Our target was a DUF1493 family protein from Cytophagales, or possibly one domain of it.

Its sequence was: MTVHERQELKEMIEYEIGGQIPENPIFFDDLGIGGDDCIELMHRIAVKYGIEMTSYSPRHYHETEQEAVMWPFVKVDRPFKEFDFNHLIDVIDQKRWYEPNPSA

We started from this 83-residue minibinder: MELREKLEALIEAAERGEEEEALRYLKQVASYVYRETYRARRAGEPPPFSREAYLIFLELKFYKGPPVLDSPPVARRFLAALP

The two are predicted to dock like this:
């Protein structure tokens, strides 16, 4: 069921970044996007797969667009969370965002 | 240098009026810059681009909107600012 969807998702992401992605990329460092590009990508994924994104906070995972403008030269002091492609697949299967750092 | 090649491809495509091709190269330029910057940060190294080069890159990234075909002057400035 998810094999075709996994391939479609991979192709959608590759189109958005203009190149290929590794097999299990870490969002977002391995994609080479930042700021509003990250927000836009996650929005397109959420719309495509009907995901409830209420618990998703972009600032937990990447710099804001204002911070991205300043980033190499002004250090952002907050820690960023990460998630991988497998987590995203699980979120799509559940139709609801949940944080990748489970206590279970 | 891979970044220079991508910038030259962007300029060439934009000057030929190839909007989708130019946009693809611009996305690849942006991906390269962010990947190099993230790699340096994870390795505890200084940013791989000067502040001036990075500011020009951010101006160039703006052309991912409709006027990508107008990007060559800014793309040439970015090329000139690279080490």
């Amino acid at each position: 069921m998810t094999v075709h969807e996994r391939q479609e998702l991979k192709e959608m992401i590759e189109y958005e970044i203009g190149g290929q992605i590794p097999e299990n990329p870490i969002f977002f460092d391995d994609l080479g996007i930042g700021g509003d590009d990250c927000i836009e990508l996650m929005h397109r994924i959420a719309v495509k797969y009907g995901i409830e994104m209420t618990s998703y906070s972009p600032r937990h995972y990447h710099e804001t667009e204002q911070e991205a403008v300043m980033w190499p030269f002004v250090k952002v002091d907050r820690p960023f969370k990460e998630f991988d492609f497998n987590h995203l697949i699980d979120v799509i299967d559940q139709k609801r965002w949940y944080e990748p750092n489970p206590s279970a | 240098m891979e970044l220079r090649e991508k910038l030259e491809a962007l300029i060439e495509a934009a000057e030929r009026g190839e909007e989708e091709e130019a946009l693809r190269y611009l996305k690849q330029v942006a991906s390269y810059v962010y990947r190099e910057t993230y790699r340096a940060r994870r390795a505890g190294e200084p940013p791989p681009f000067s502040r001036e080069a990075y500011l020009i890159f951010l101006e160039l990234k703006f052309y991912k909107g409709p006027p990508v075909l107008d990007s060559p002057p800014v793309a040439r400035r970015f090329l000139a600012a690279l080490p």

The site on the target took in Tyr15 to Gly18, an aspartate- and glycine-rich stretch from Asp29 to Asp37, Glu63, and a hydrophobic patch from Val69 to Phe73. The binder faced it with its second and third helices. All the structures and binding outcomes here were predicted by computer, and none was measured. Each step mutated the binder and was compared with the working design, the best one so far.

We began with Arg42→Lys and Ser50→Ala. The old residues only grazed the target's Asp29 and Phe73, respectively. The variant was predicted to be about as able to bind. Lys42 still brushed Asp29, while Ala50 had no steady contact, so little seemed to be at stake in this pose. We kept the starting design.

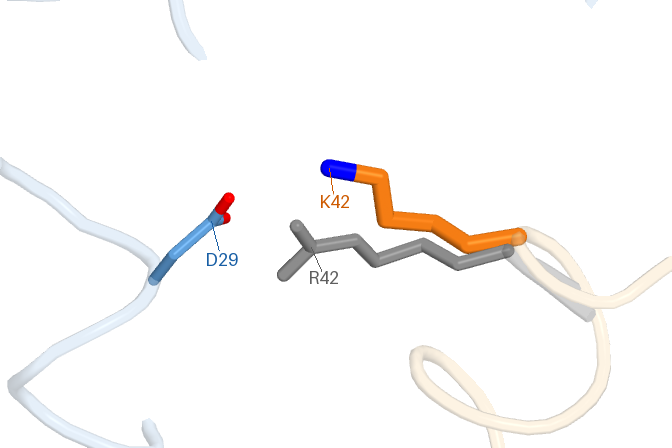
Arg42→Lys beside the target's Asp29, with the old side chain in gray (overlaid on the new pose), the new one in orange and the target in blue. These views use one predicted model apiece and draw its polar contacts as dashes; the description keeps to bonds found in a majority of the models.

Next came Lys27→Tyr and Ser31→His. Lys27 hydrogen-bonded to the target's Tyr15 backbone and lay against Glu16, Ile17 and Gly18, while Ser31 skimmed the target's Leu31 and Gly32. Predicted affinity decreased, and we dropped the pair. The variant could not be placed reliably, perhaps because rings fitted poorly so near the target's backbone.

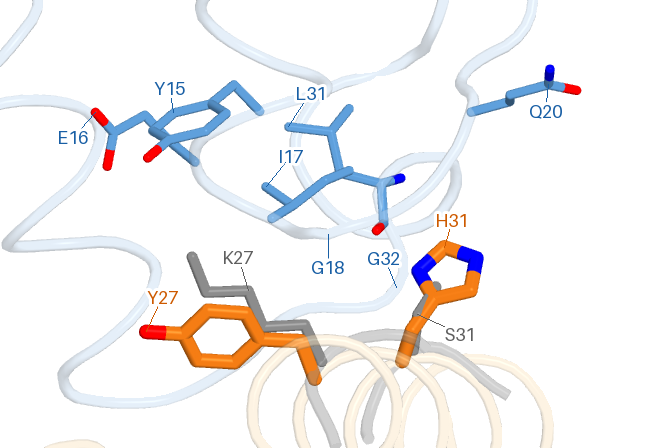
Lys27→Tyr and Ser31→His, with the target's Tyr15 to Gly18, Leu31 and Gly32.

Step three paired Gln28→Asn with Ser50→Ile. Gln28 hydrogen-bonded to the target's Gly18 backbone, and Ser50 grazed its Phe73. Modelled affinity stayed near baseline, so neither was kept. The shorter amide still reached Gly18, and Ile50 found no steady partner. Binder Lys27 traded its hydrogen bond to the target's Tyr15 for packing, apparently at little net cost.

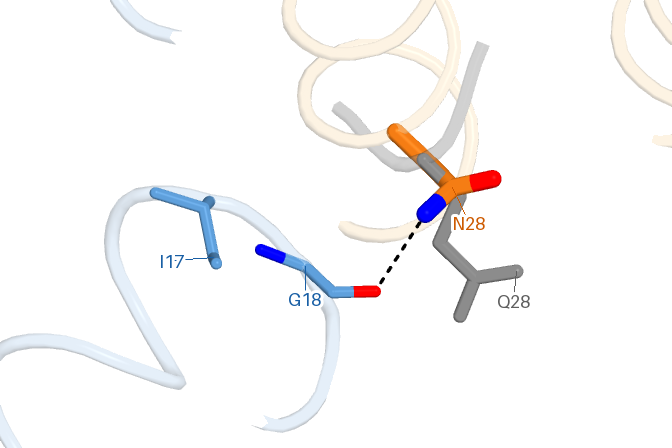
Gln28→Asn, with the target's Ile17 and Gly18.

Pro47→Glu changed a loop residue that rested on the target's Pro72. It was predicted to benefit binding and became the working design. Glu47 lay against the target's Trp71, while the binder gained contacts from Arg24 to Gly18, Ser31 to Leu31 and Arg51 to Pro72. Removing the rigid proline may have let the binder settle more closely.

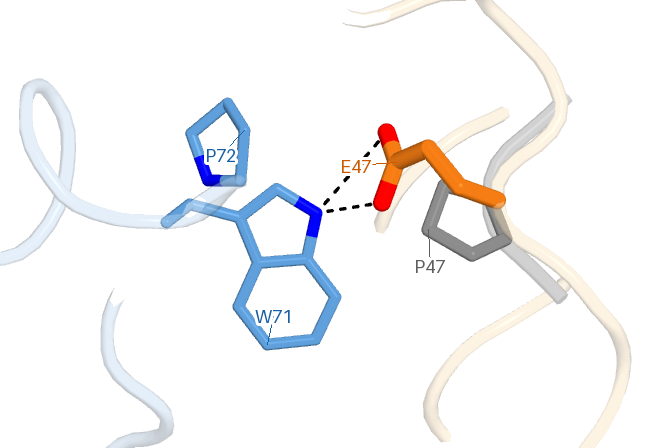
Pro47→Glu, with the target's Trp71 and Pro72.

Then we tried Gln28→Thr with Arg35→Pro. Gln28 bonded to the target's Gly18, and Arg35 lightly touched its Asp29 to Gly32. The computed verdict was severe impairment, and we discarded both. No dependable complex emerged. Proline within a helix breaks backbone hydrogen bonding, making it a likely cause, though threonine may also have mattered.

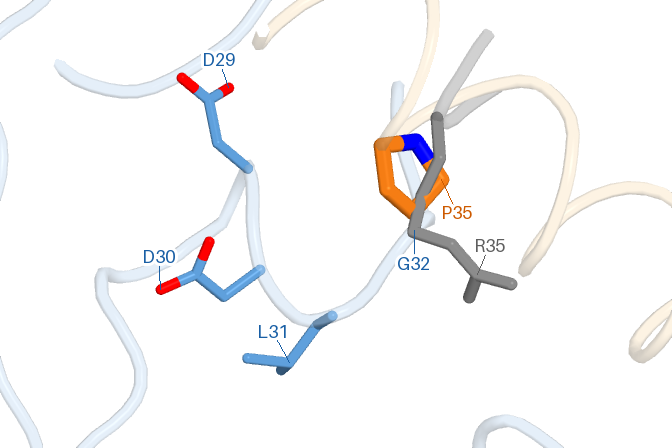
Arg35→Pro, with the target's Asp29 to Gly32.

Step six combined Arg24→Tyr and Arg41→Lys. Arg24 sat against the target's Gly18, while Arg41 formed a salt bridge with its Glu63 and leaned on Trp71. The variant was expected to be less able to bind and was set aside. Both new residues kept those contacts, but the binder's Gln28 and Ser31 lost hydrogen bonds to the target's backbone, suggesting a small shift in seating.

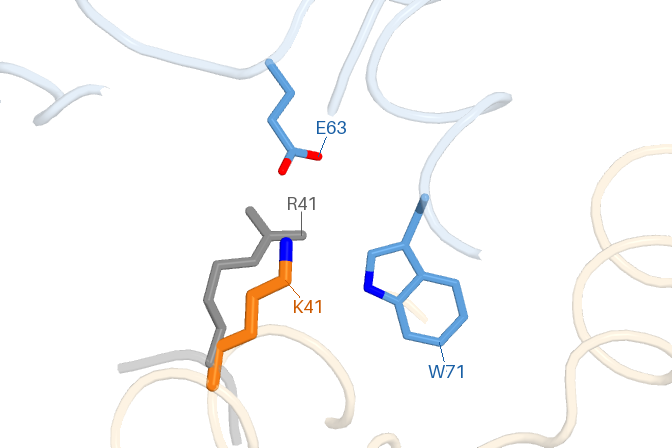
Arg41→Lys, with the target's Glu63 and Trp71.

Arg35→Phe came with Leu58→Phe. Arg35 skimmed the target's Asp29 to Gly32, and Leu58 nestled against its Val69. Predicted affinity fell sharply, so we kept neither. With no trustworthy structure, we could only suspect that a ring crowded one spot or both.

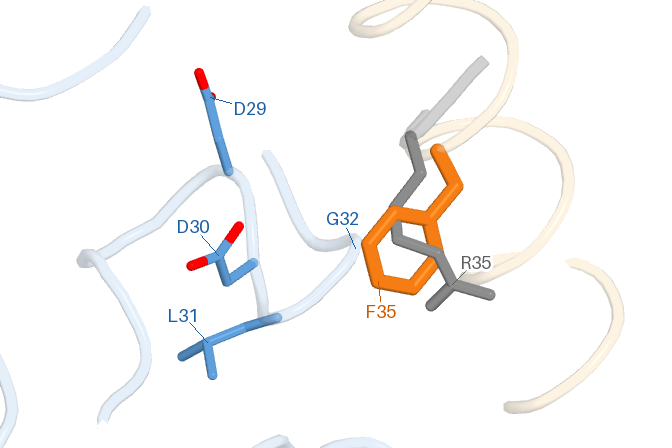
Arg35→Phe, with the target's Asp29 to Gly32.

Arg41→Ala shortened the side chain that reached the target's Glu63 and Trp71. Modelled affinity held at about baseline, and the working design stood. Ala41 still touched Trp71, and binder Tyr38 now lay against Glu63. The salt bridge therefore looked dispensable, which cast some suspicion on Arg24→Tyr in step six.

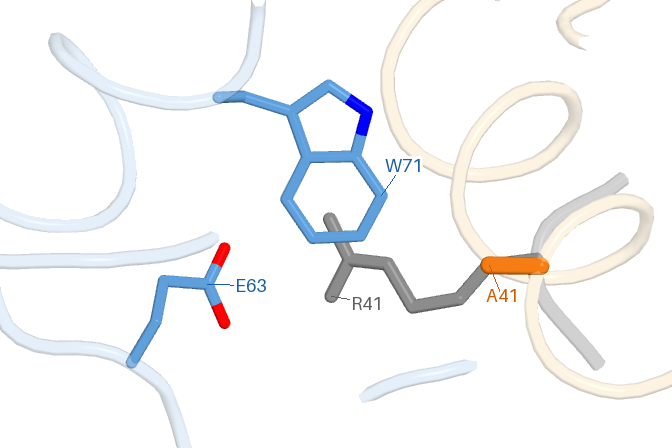
Arg41→Ala, with the target's Glu63 and Trp71.

Glu8→Arg reversed a charge in the first helix, at a position with no steady target contact. It was predicted to be roughly neutral for binding and was not retained. Arg8 found no partner either, presumably being too distant.

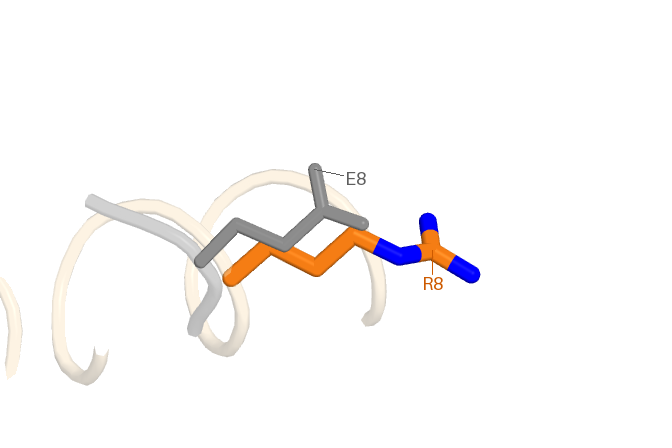
Glu8→Arg, with no target residue near enough to show.

Glu20→Pro replaced a residue that just brushed the target's Tyr15. The computed verdict was little change, and we left it behind. Pro20 had no steady contact. Its place near the start of the second helix, where proline is more easily accommodated, may explain the tolerance.

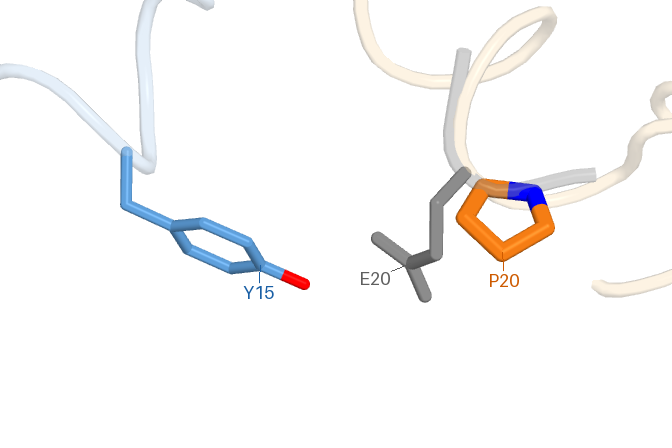
Glu20→Pro, with the target's Tyr15.

Step eleven introduced Glu20→Trp and Lys27→Phe. Glu20 grazed the target's Tyr15, while Lys27 bonded to that residue's backbone and lay along Ile17 and Gly18. The variant was predicted to be far less able to bind, and we rejected it. Its placement was uncertain. Phenylalanine could not supply lysine's charge or hydrogen bond, although the bulky tryptophan might also have interfered.

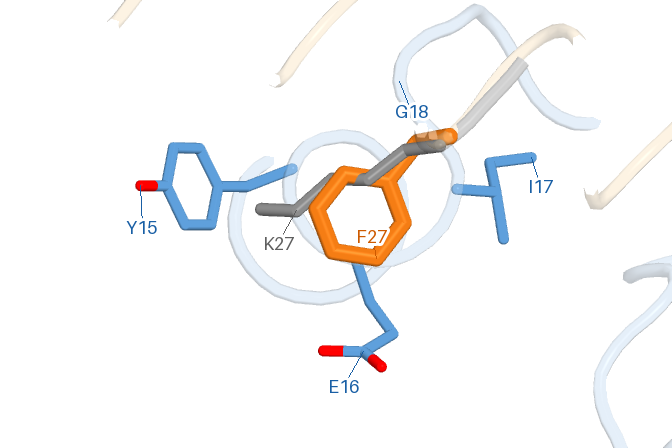
Lys27→Phe overlaid on the earlier pose, with the target's Tyr15 to Gly18.

We then made Tyr34→Gly and Ile56→Lys. Tyr34 covered the target's Gly32 and Ile33, whereas Ile56 had no steady contact. Predicted affinity increased, and both entered the working design. Gly34 only brushed Gly32, and Lys56 stayed clear of the target. However, binder Gln28 gained a backbone-to-backbone hydrogen bond with the target's Ile17, Ser31 met that same residue, and Arg35 met Asp30. Losing the ring may have let the helix approach more closely, but neither mutation was tested alone.

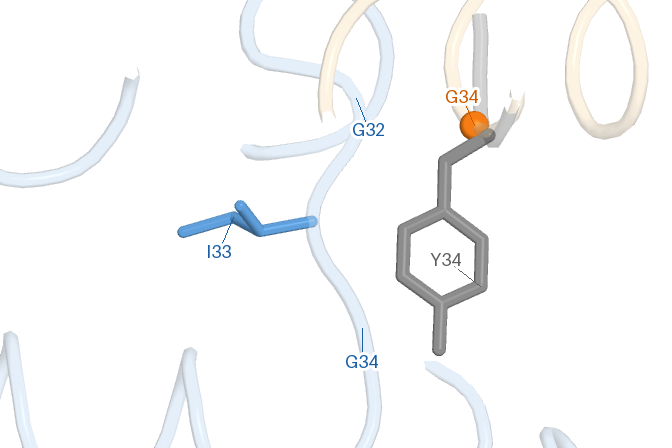
Tyr34→Gly, with the target's Gly32, Ile33 and Gly34.

Next was Arg42→Ile. By now, Arg42 formed salt bridges with the target's Asp29 and Glu63 and rested on Phe80. The mutation lowered modelled affinity drastically, so arginine stayed. No reliable pose remained. A short, uncharged side chain could not pair with those acids, and the need for positive charge would also fit the earlier tolerance of lysine.

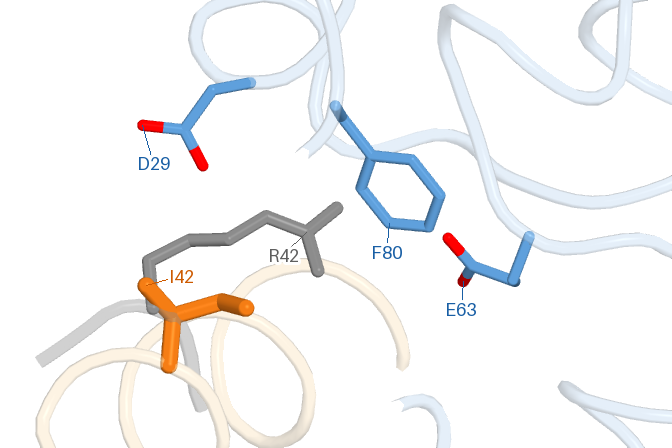
Arg42→Ile, with the target's Asp29, Glu63 and Phe80.

Lys27→Leu and Gln28→Tyr altered neighbors that hydrogen-bonded to the target's backbone, Lys27 at Tyr15 and Gln28 at Ile17 and Gly18. Together they were predicted to be highly detrimental and were dropped. The model found no convincing arrangement, plausibly because flexible polar side chains suited this exposed backbone better than leucine or a ring.

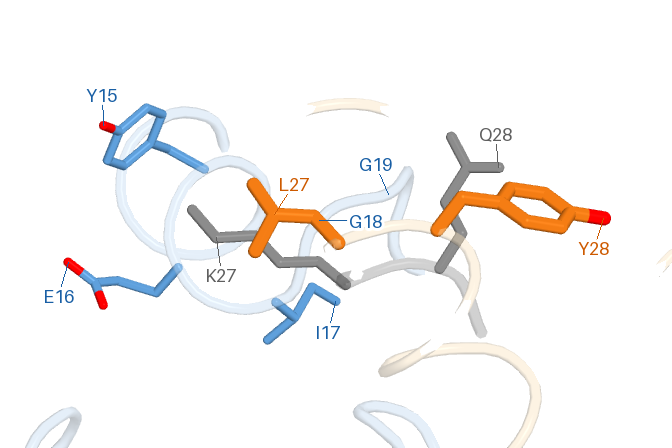
Lys27→Leu and Gln28→Tyr, with the target's Tyr15 to Gly19.

Step fifteen joined Lys27→Trp to Arg51→Phe. Lys27 held the target's Tyr15 backbone, and Arg51 lay against its Phe73. The computed verdict was a large impairment, and the working design stood. The complex was too uncertain to inspect, but the variant had added bulk and shed positive charge against an acidic target.

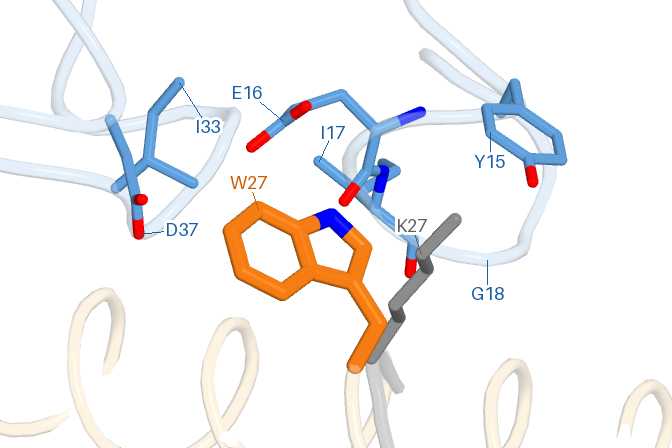
Lys27→Trp overlaid on the earlier pose, with the target's Tyr15 to Gly18, Ile33 and Asp37.

Tyr38→Arg replaced a ring lying across the target's Asp29, Gly32 to Gly34 and Glu63. The variant was expected to bind about equally well and was not adopted. Arg38 formed salt bridges with Asp29 and Glu63 and a hydrogen bond to the Ile33 backbone. Meanwhile, binder Arg42 lost its hold on Glu63 and Phe80, so the arginines may have competed for partners.

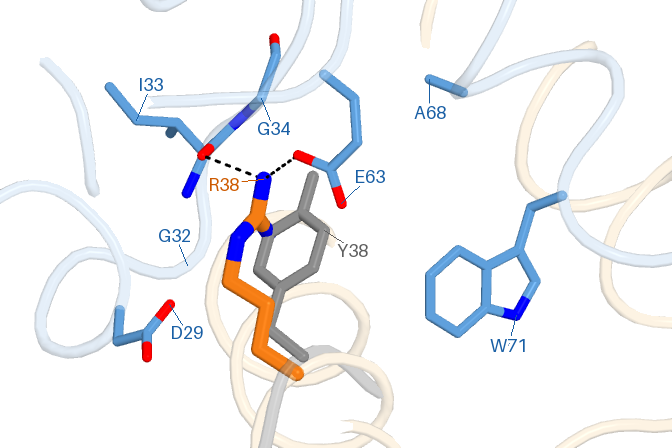
Tyr38→Arg, with the target's Asp29, Gly32 to Gly34 and Glu63.

Then came Lys27→Asn and Arg51→Ala, shortening the residues at the target's Tyr15 and Phe73, respectively. Predicted affinity dropped steeply, and we discarded them. Again no pose was dependable. Polarity alone may not have replaced lysine's reach and charge, though losing Arg51 could also explain the result.

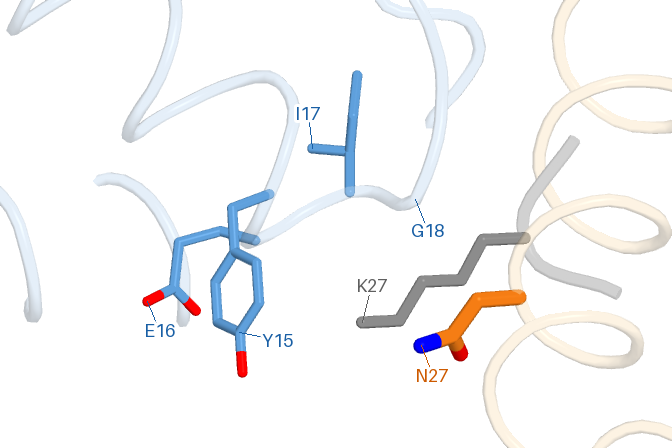
Lys27→Asn, with the target's Tyr15 to Gly18.

Lys27→His was paired with Ala30→Leu. Lys27 ran along the target's Tyr15, Ile17 and Gly18, and Ala30 skimmed its Gly32. The pair took modelled affinity far below baseline and was rejected. No clear binding mode emerged. Histidine is shorter than lysine and mostly uncharged, and leucine may have lacked room.

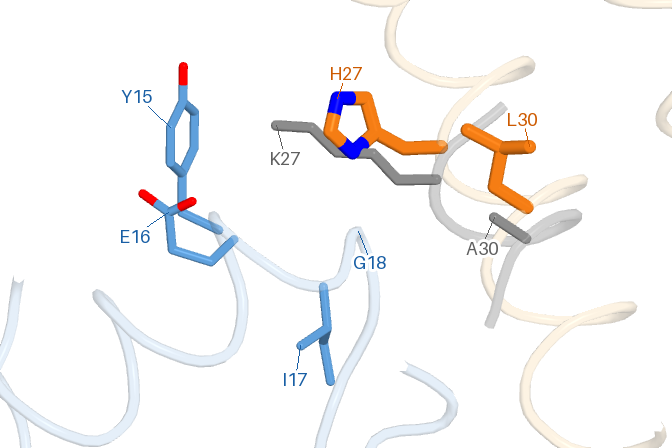
Lys27→His and Ala30→Leu, with the target's Tyr15 to Gly18.

Glu2→Ser and Tyr25→Arg changed residues with no steady target contact. They were predicted to benefit binding, and both were carried forward. Neither new residue engaged the target steadily, and binder Lys27 lost its packing on the target's Gly18, so contacts did not explain the gain. A more positive binder may have suited this acidic protein.

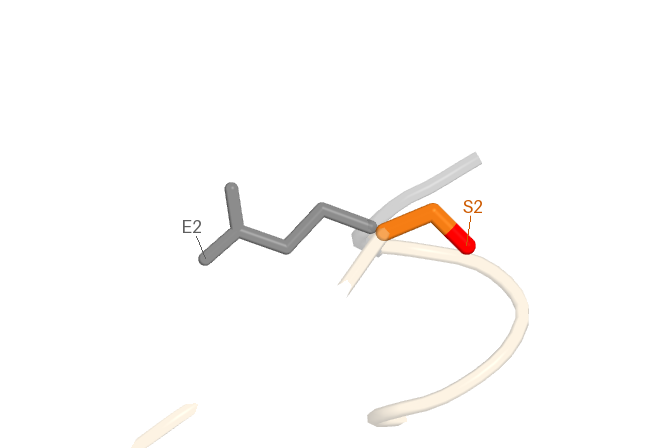
Glu2→Ser, with no target residue near enough to show.

That gave the best design overall, carrying Glu2→Ser, Tyr25→Arg, Tyr34→Gly, Pro47→Glu and Ile56→Lys. It had a confidently modelled interface and was predicted to bind far better than the start.

Its sequence was: MSLREKLEALIEAAERGEEEEALRRLKQVASYVGRETYRARRAGEPEPFSREAYLKFLELKFYKGPPVLDSPPVARRFLAALP

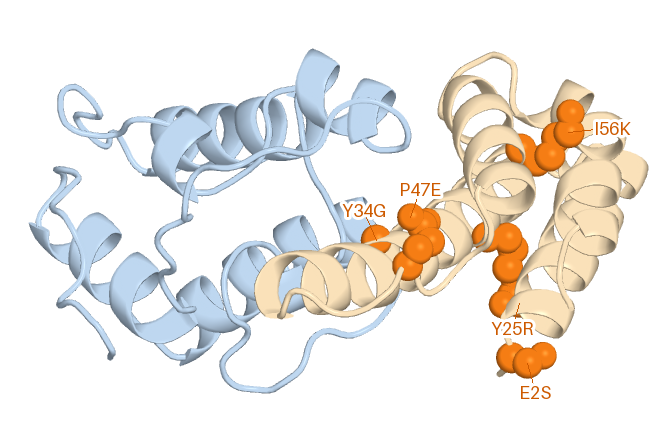
The final complex, with the target in pale blue, the binder in pale orange and side chains that differ from the start as orange spheres.

So what did this target want? The predictions favored flexible polar side chains against its backbone from Tyr15 to Gly18, with lysine at binder position 27 and an amide at 28. Every replacement of Lys27 fared worse, although each came with another mutation. The clearest single preference was for positive charge at binder position 42, facing the target's Asp29 and Glu63. Tyrosine or arginine served at 38, while the charge at 41 was optional.

Beside the target's glycine-rich stretch, the favored design had small residues at binder positions 30, 31 and 34 and kept Arg35. Against the target's Val69 to Phe73 patch, it placed Glu47, in preference to proline, along with Arg51, Tyr54, Leu55 and Leu58, while its Lys64 paired with the target's Asp37. The predictions argued against proline in the middle of the contact helix, added bulk against the target's backbone, and stripping the positive charge from Lys27 or Arg42.